Interviewer: The target is ATP synthase subunit delta from Gammaproteobacteria: MAELTTVARPYAKAVFAHATEVKNQSQWRGFLQKAATITSDEAMVEVLKNPAVSVKVKCAMLADLTKEADVDGSLSLFEALSHYGRLLALPAISSEFDTLLAEREKALDVTITSAFRLEAQEVQLLESKLKKQYKGKSIRIQTVVDQSLIGGFEIRSSDTVIDATVRGRLSKIAESLTA

The starting minibinder is: MSEEGRRLVARANALIEQLIAHEIDEAEFNRRFNAVMDEVDALPDDDEAKRPARHIRQAARVLLRLWRLHQ

Predicted starting complex, target first:
């Protein structure tokens, strides 16, 4: 139980990173849920534990049984897990993927572009203001220097839903820090 | 495990692969798989292939049941 959860975390992180890059997290969530259901079946668990059933057969069975929820890369995941006898970690992988998805949906990535490098204290002040405004969000700030900017800041976020009013307030605060 | 037992176990696994790949249908699978199991049954009573062969047979049953349930 705890061993499977610990083993599952690296796999879930790798799959989540891939799904985020390709932007198909919803499809991967559905695939992992189907795979978790199949690998939780008592009779399937006994099949997966048995070394007499070849790894190739185990992977082929799982791939076929999940084909209606299939995603690109699913066979590679089955093969990677089977290499170390970890196909039974799939329910824990599904659970951890859901956790990562929930955490990502709470995250707000912010890029601050400025003419001069911001000091750590200035970044911390901006971070605290964002945390105040967006309670419940995990704020991640990245800074970029662009010397072509004249006397100002450019604030961008990964979430296109950020209110223009909030963006304007942050720009005013950032400008006051450079005065 | 005897050499013949090892060969029969490998054939049993390969037949399941062929069934999943649709290279043979269920009727052909049953004919060939039952023939393999008959050959396993003909092995000496103490041949260590008999236990793995029964497990592979159970995997085929699980596959066919889950196909009907999840498709």
């Amino acid at each position: 139980m705890a061993e499977l959860t610990t083993v599952a975390r690296p796999y879930a992180k790798a799959v989540f990173a891939h799904a985020t890059e390709v932007k198909n997290q919803s499809q991967w969530r559905g695939f992992l849920q189907k795979a978790a259901t199949i690998t939780s079946d008592e009779a399937m668990v006994e099949v997966l534990k048995n070394p007499a059933v070849s790894v190739k057969v185990k992977c082929a069975m799982l791939a076929d049984l999940t084909k209606e929820a299939d995603v690109d890369g699913s066979l590679s995941l089955f093969e990677a897990l089977s290499h170390y006898g970890r196909l039974l970690a799939l329910p824990a992988i599904s659970s951890e993927f859901d956790t990562l998805l929930a955490e990502r949906e709470k995250a707000l990535d912010v890029t601050i572009t400025s003419a001069f490098r911001l000091e750590a204290q200035e970044v911390q002040l901006l971070e605290s203001k964002l945390k105040k405004q967006y309670k419940g969000k995990s704020i991640r700030i990245q800074t970029v220097v662009d010397q072509s900017l004249i006397g100002g800041f450019e604030i961008r976020s990964s979430d296109t839903v950020i209110d223009a009013t909030v963006r304007g307030r942050l720009s005013k605060i950032a400008e006051s820090l450079t005065a | 495990m005897s050499e013949e037992g090892r060969r029969l176990v490998a054939r049993a696994n390969a037949l399941i692969e062929q069934l999943i790949a649709h290279e043979i249908d269920e009727a052909e699978f049953n004919r060939r798989f039952n023939a393999v199991m008959d050959e396993v049954d003909a092995l000496p009573d103490d041949d260590e292939a008999k236990r793995p062969a029964r497990h592979i047979r159970q995997a085929a049953r699980v596959l066919l049941r889950l196909w009907r349930l999840h498709q």

Designer: Every structure and effect on binding here is a computed estimate, plausible perhaps, but not measured.

Interviewer: What does P52->F + V62->L do to the binder?

Designer: It is predicted to destabilize the complex greatly. In helix 3, P52 rests on the target's A52, and V62 on its A43, M44 and V47. The mutant cannot be placed reliably. Larger side chains may crowd these spots, but either mutation could be responsible.

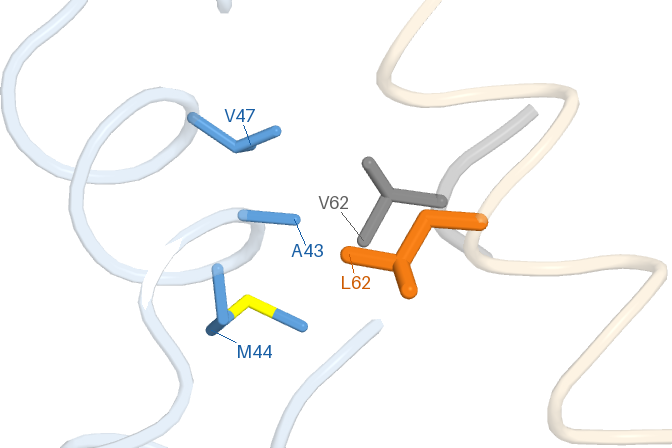
V62->L, with the old side chain gray, the new one orange, and target A43, M44 and V47 blue. Only one of the repeated predictions is pictured each time, with dashes for its possible hydrogen bonds; some don't hold up in repeat predictions, and the text doesn't count them.

Interviewer: And A12->G, in helix 1?

Designer: That is predicted to stabilize the complex, and it becomes the incumbent, the design that later mutations build on. Neither residue holds a contact with the target, while binder N13 and I56 stop packing against target S54 and A52, respectively. The contacts don't explain the gain.

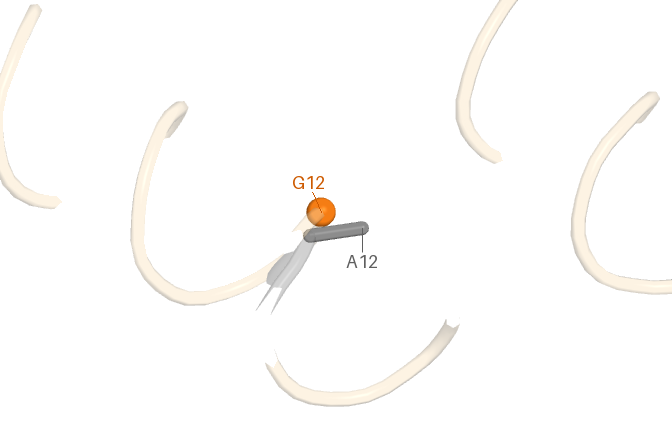
A12->G, with no target residue near enough to draw.

Interviewer: What about H55->Y, in helix 3?

Designer: The prediction is a destabilized complex. Histidine lies against target N50 and hydrogen-bonds to it, whereas tyrosine keeps only the packing. The missing bond may be the cost, though binder Q58 also replaces V62 against target V47.

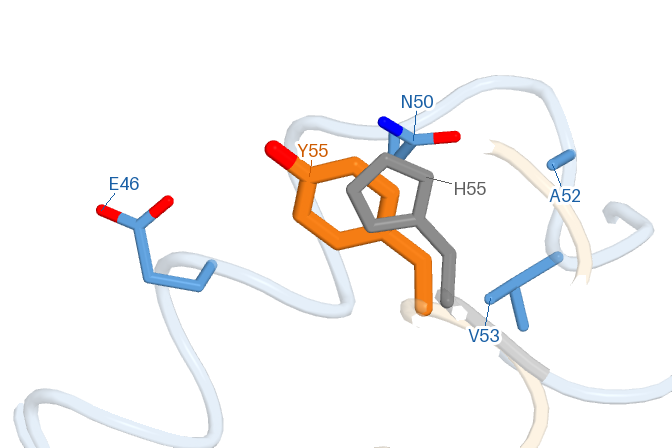
H55->Y beside target E46, N50, A52 and V53.

Interviewer: How does N13->M + H55->L fare?

Designer: It is predicted to destabilize the complex severely, leaving no dependable binding arrangement. N13, in helix 1, hydrogen-bonds to the backbone of target A52 and S54, and H55 to target N50. Neither hydrophobic replacement can make such bonds, a likely reason.

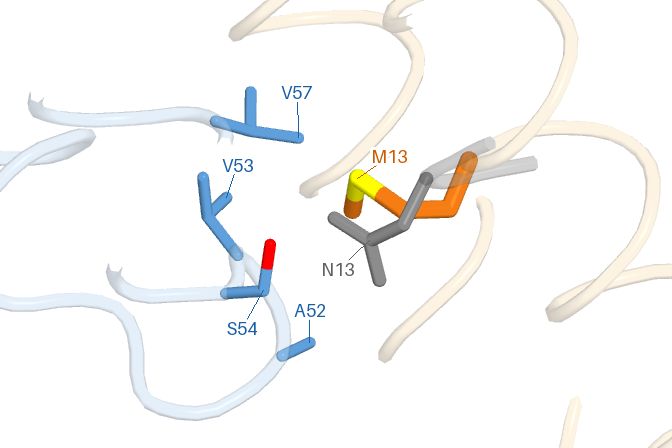
N13->M beside target A52, V53, S54 and V57.

Interviewer: What happens with I56->V?

Designer: Predicted stability is essentially unchanged, so isoleucine stays. This helix 3 residue only grazes target A52, and valine brushes A52 and V53, so the missing methyl group probably contributes little.

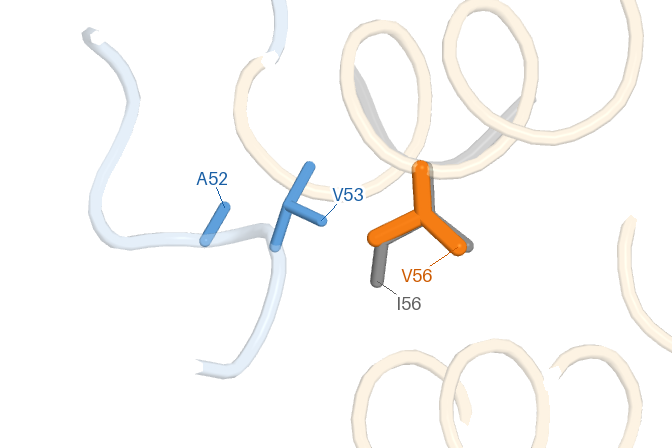
I56->V near target A52 and V53.

Interviewer: And V9->M + N13->A, both in helix 1?

Designer: Strong destabilization is predicted, with no trustworthy placement of the binder. V9 only skims target A52, while alanine cannot reproduce N13's bonds to the target backbone. I suspect that loss, although methionine's bulk could also matter.

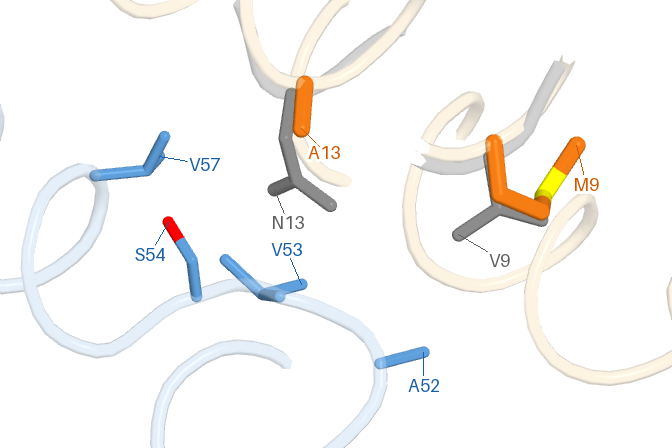
V9->M + N13->A laid onto the earlier design's pose, near target A52, V53, S54 and V57.

Interviewer: What about N13->I + E17->D?

Designer: This pair is also predicted to destabilize the complex greatly, and how it would dock is unclear. Isoleucine lacks N13's hydrogen-bonding amide. E17, a turn along the helix, lies against target K56 and V57 and forms a salt bridge with K56. Aspartate keeps the charge but may not reach.

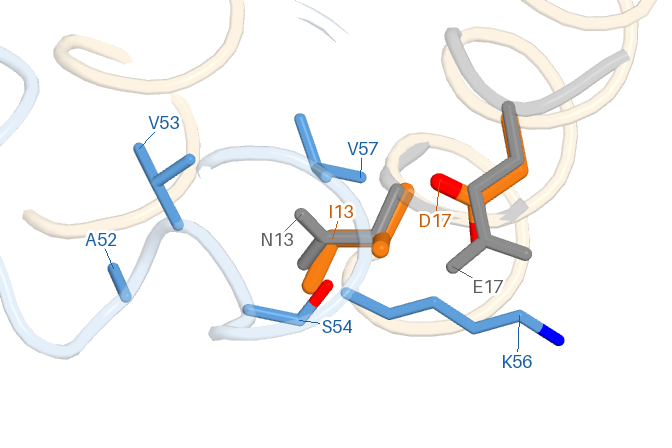
N13->I + E17->D laid onto the earlier design's pose, near target A52, S54, K56 and V57.

Interviewer: How does H55->Y + L63->Y do?

Designer: It is predicted to stabilize the complex greatly, and both mutations join the incumbent. In helix 3, L63 touches only target M61. Tyrosine extends to D64 and L65 too and hydrogen-bonds to D64, its ring suiting the hydrophobic patch and its hydroxyl the acidic edge. Binder H22 also gains a bond to target D64, while Y55 again loses the bond to target N50. Since H55->Y alone is unfavorable, L63->Y appears to drive the gain.

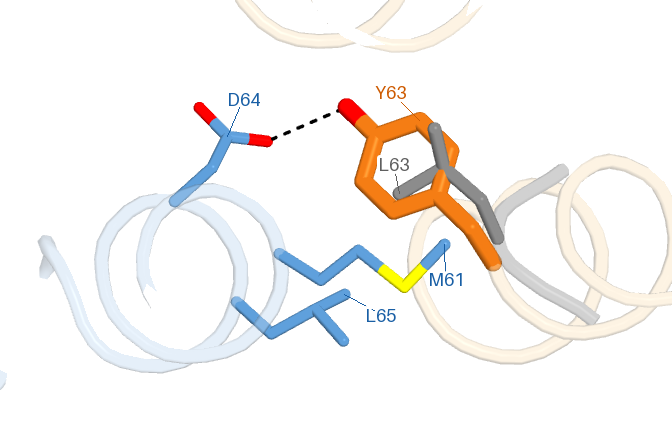
L63->Y beside target M61, D64 and L65.

Interviewer: What follows from A59->L + Y63->S?

Designer: A large predicted destabilization, with no convincing bound structure. Serine is probably too short to cover tyrosine's patch, and leucine may not fit where A59, in helix 3, meets target V47. Their effects can't be separated.

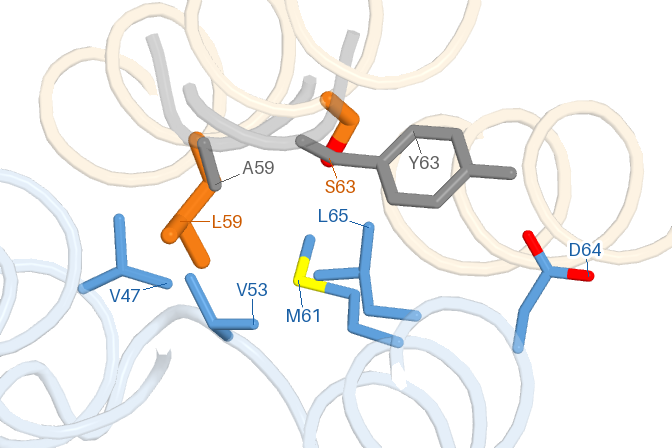
A59->L + Y63->S laid onto the earlier design's pose, near target V47, V53, M61, D64 and L65.

Interviewer: And I20->A + H22->E?

Designer: The complex is predicted to be about as stable, so the incumbent stands. In helix 1, I20 covers target A60, M61 and D64, but alanine reaches only A60. In the loop, E22 gives up histidine's bond to target D64 and sits near that like charge, but forms a salt bridge with target K67. Gains and losses may cancel.

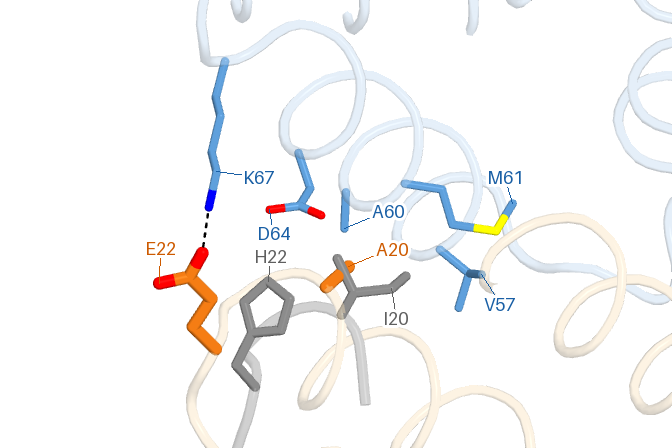
I20->A + H22->E near target A60, M61, D64 and K67.

Interviewer: What does L66->G do?

Designer: It is predicted to destabilize the complex sharply. L66, in helix 3, nestles against target D41, M44 and L65, whereas glycine hardly reaches L65. Binder H22 and W67 also lose their bonds to target D64. Leucine's hydrophobic bulk seems important, and glycine may loosen the helix as well.

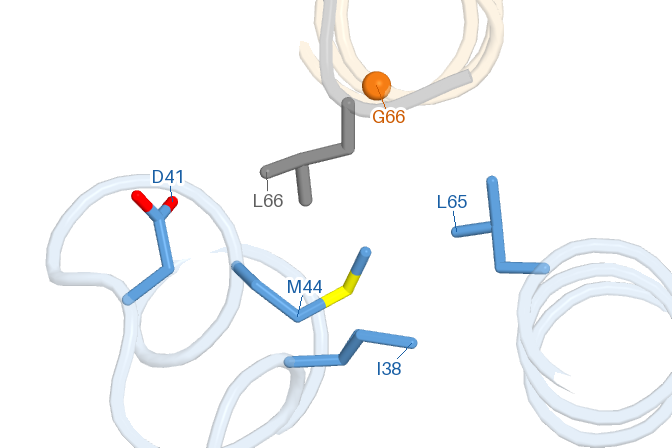
L66->G near target I38, D41, M44 and L65.

Interviewer: How about E17->M + Y63->M?

Designer: The predicted complex is heavily destabilized. Both methionines preserve the earlier packing, and M17 adds target A60, but the salt bridge to target K56 and tyrosine's bond to target D64 vanish, as does binder H22's bond. Packing apparently cannot replace these polar contacts, though which matters most is unresolved.

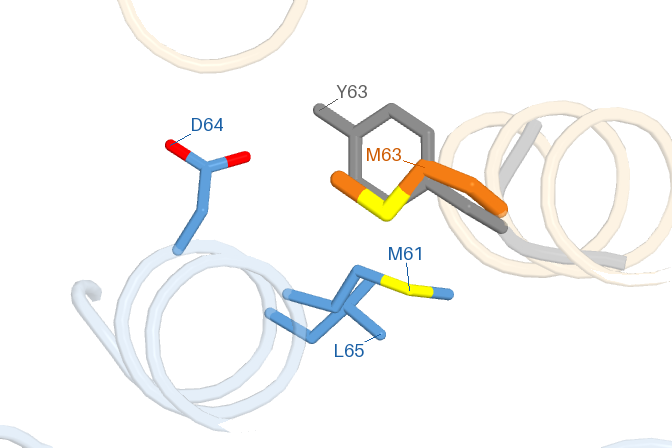
Y63->M beside target M61, D64 and L65.

Interviewer: And A59->I + R65->A, in helix 3?

Designer: Together they are predicted to destabilize the complex greatly. Isoleucine meets target V53 and M61 instead of V47, and alanine removes R65's salt bridge to target D41. Binder N13 also loses its bonds to the target backbone, suggesting a shifted interface, perhaps from crowding at 59.

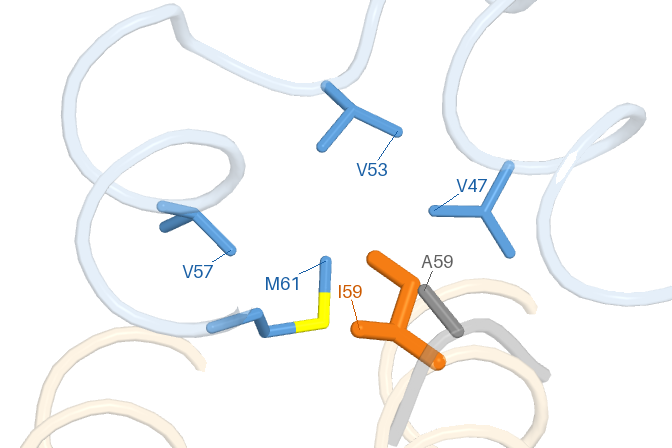
A59->I among target V47, V53, V57 and M61.

Interviewer: What comes of H22->W?

Designer: It is predicted to leave stability about the same, so histidine stays. Tryptophan only brushes target D64 and K67, and the bonds from binder H22 and W67 to D64 disappear, suggesting that they are dispensable.

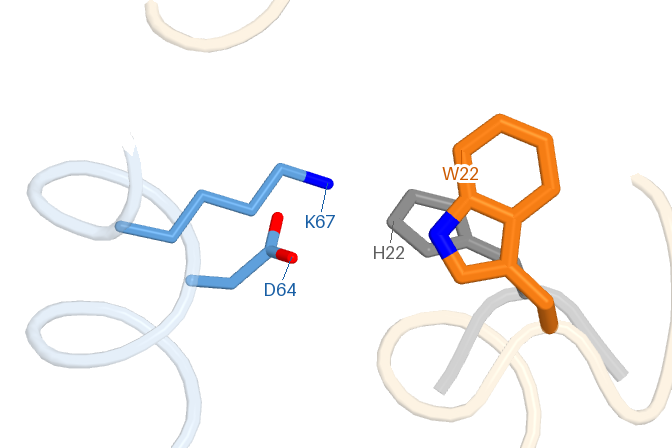
H22->W near target D64 and K67.

Interviewer: What about I20->T + P52->D?

Designer: That is predicted to stabilize the complex and becomes the incumbent. T20 keeps target A60 and M61 but leaves D64, which binder H22 now packs against. D52 touches target A52 as proline does. These modest changes don't clearly explain the gain or single out either mutation.

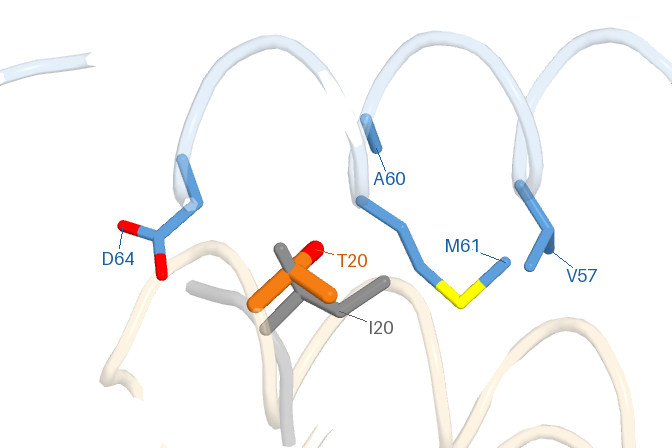
I20->T near target V57, A60, M61 and D64.

Interviewer: Which design is best overall?

Designer: The one carrying A12->G + I20->T + P52->D + H55->Y + L63->Y. Its interface is confidently modelled, and its complex is predicted to be far more stable than the starting one. Its sequence is: MSEEGRRLVARGNALIEQLTAHEIDEAEFNRRFNAVMDEVDALPDDDEAKRDARYIRQAARVYLRLWRLHQ

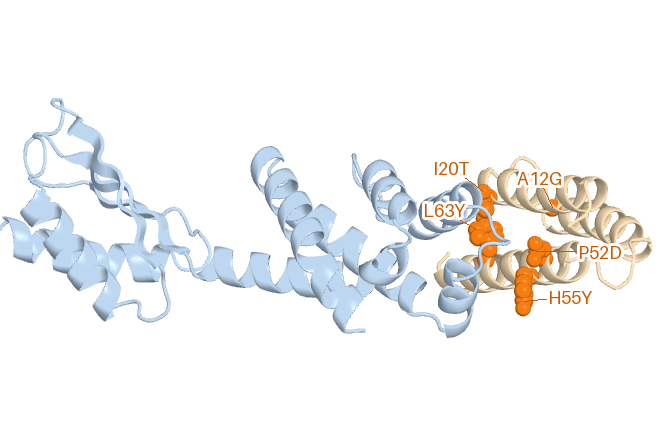
The whole final complex, target pale blue and binder pale orange, with side chains that differ from the start as orange spheres.

Interviewer: What does this target want from a binder?

Designer: In helix 3, the predictions favor tyrosine at 63, covering target M61 and L65 while bonding to D64, and a bulky hydrophobic residue such as leucine at 66, against target M44 and L65. In helix 1, they favor asparagine at 13 for the target backbone and glutamate at 17 for target K56, though that evidence comes from paired mutations. With the same caveat, they favor keeping the binder's small A59 and V62 against target V47, and R65 opposite target D41. Binder positions 20, 22 and 56 look tolerant. The predictions argue against glycine at 66 and, more tentatively, against extra hydrophobic bulk at 52, 59 or 62, or removing the polar groups at 13, 17 and 63.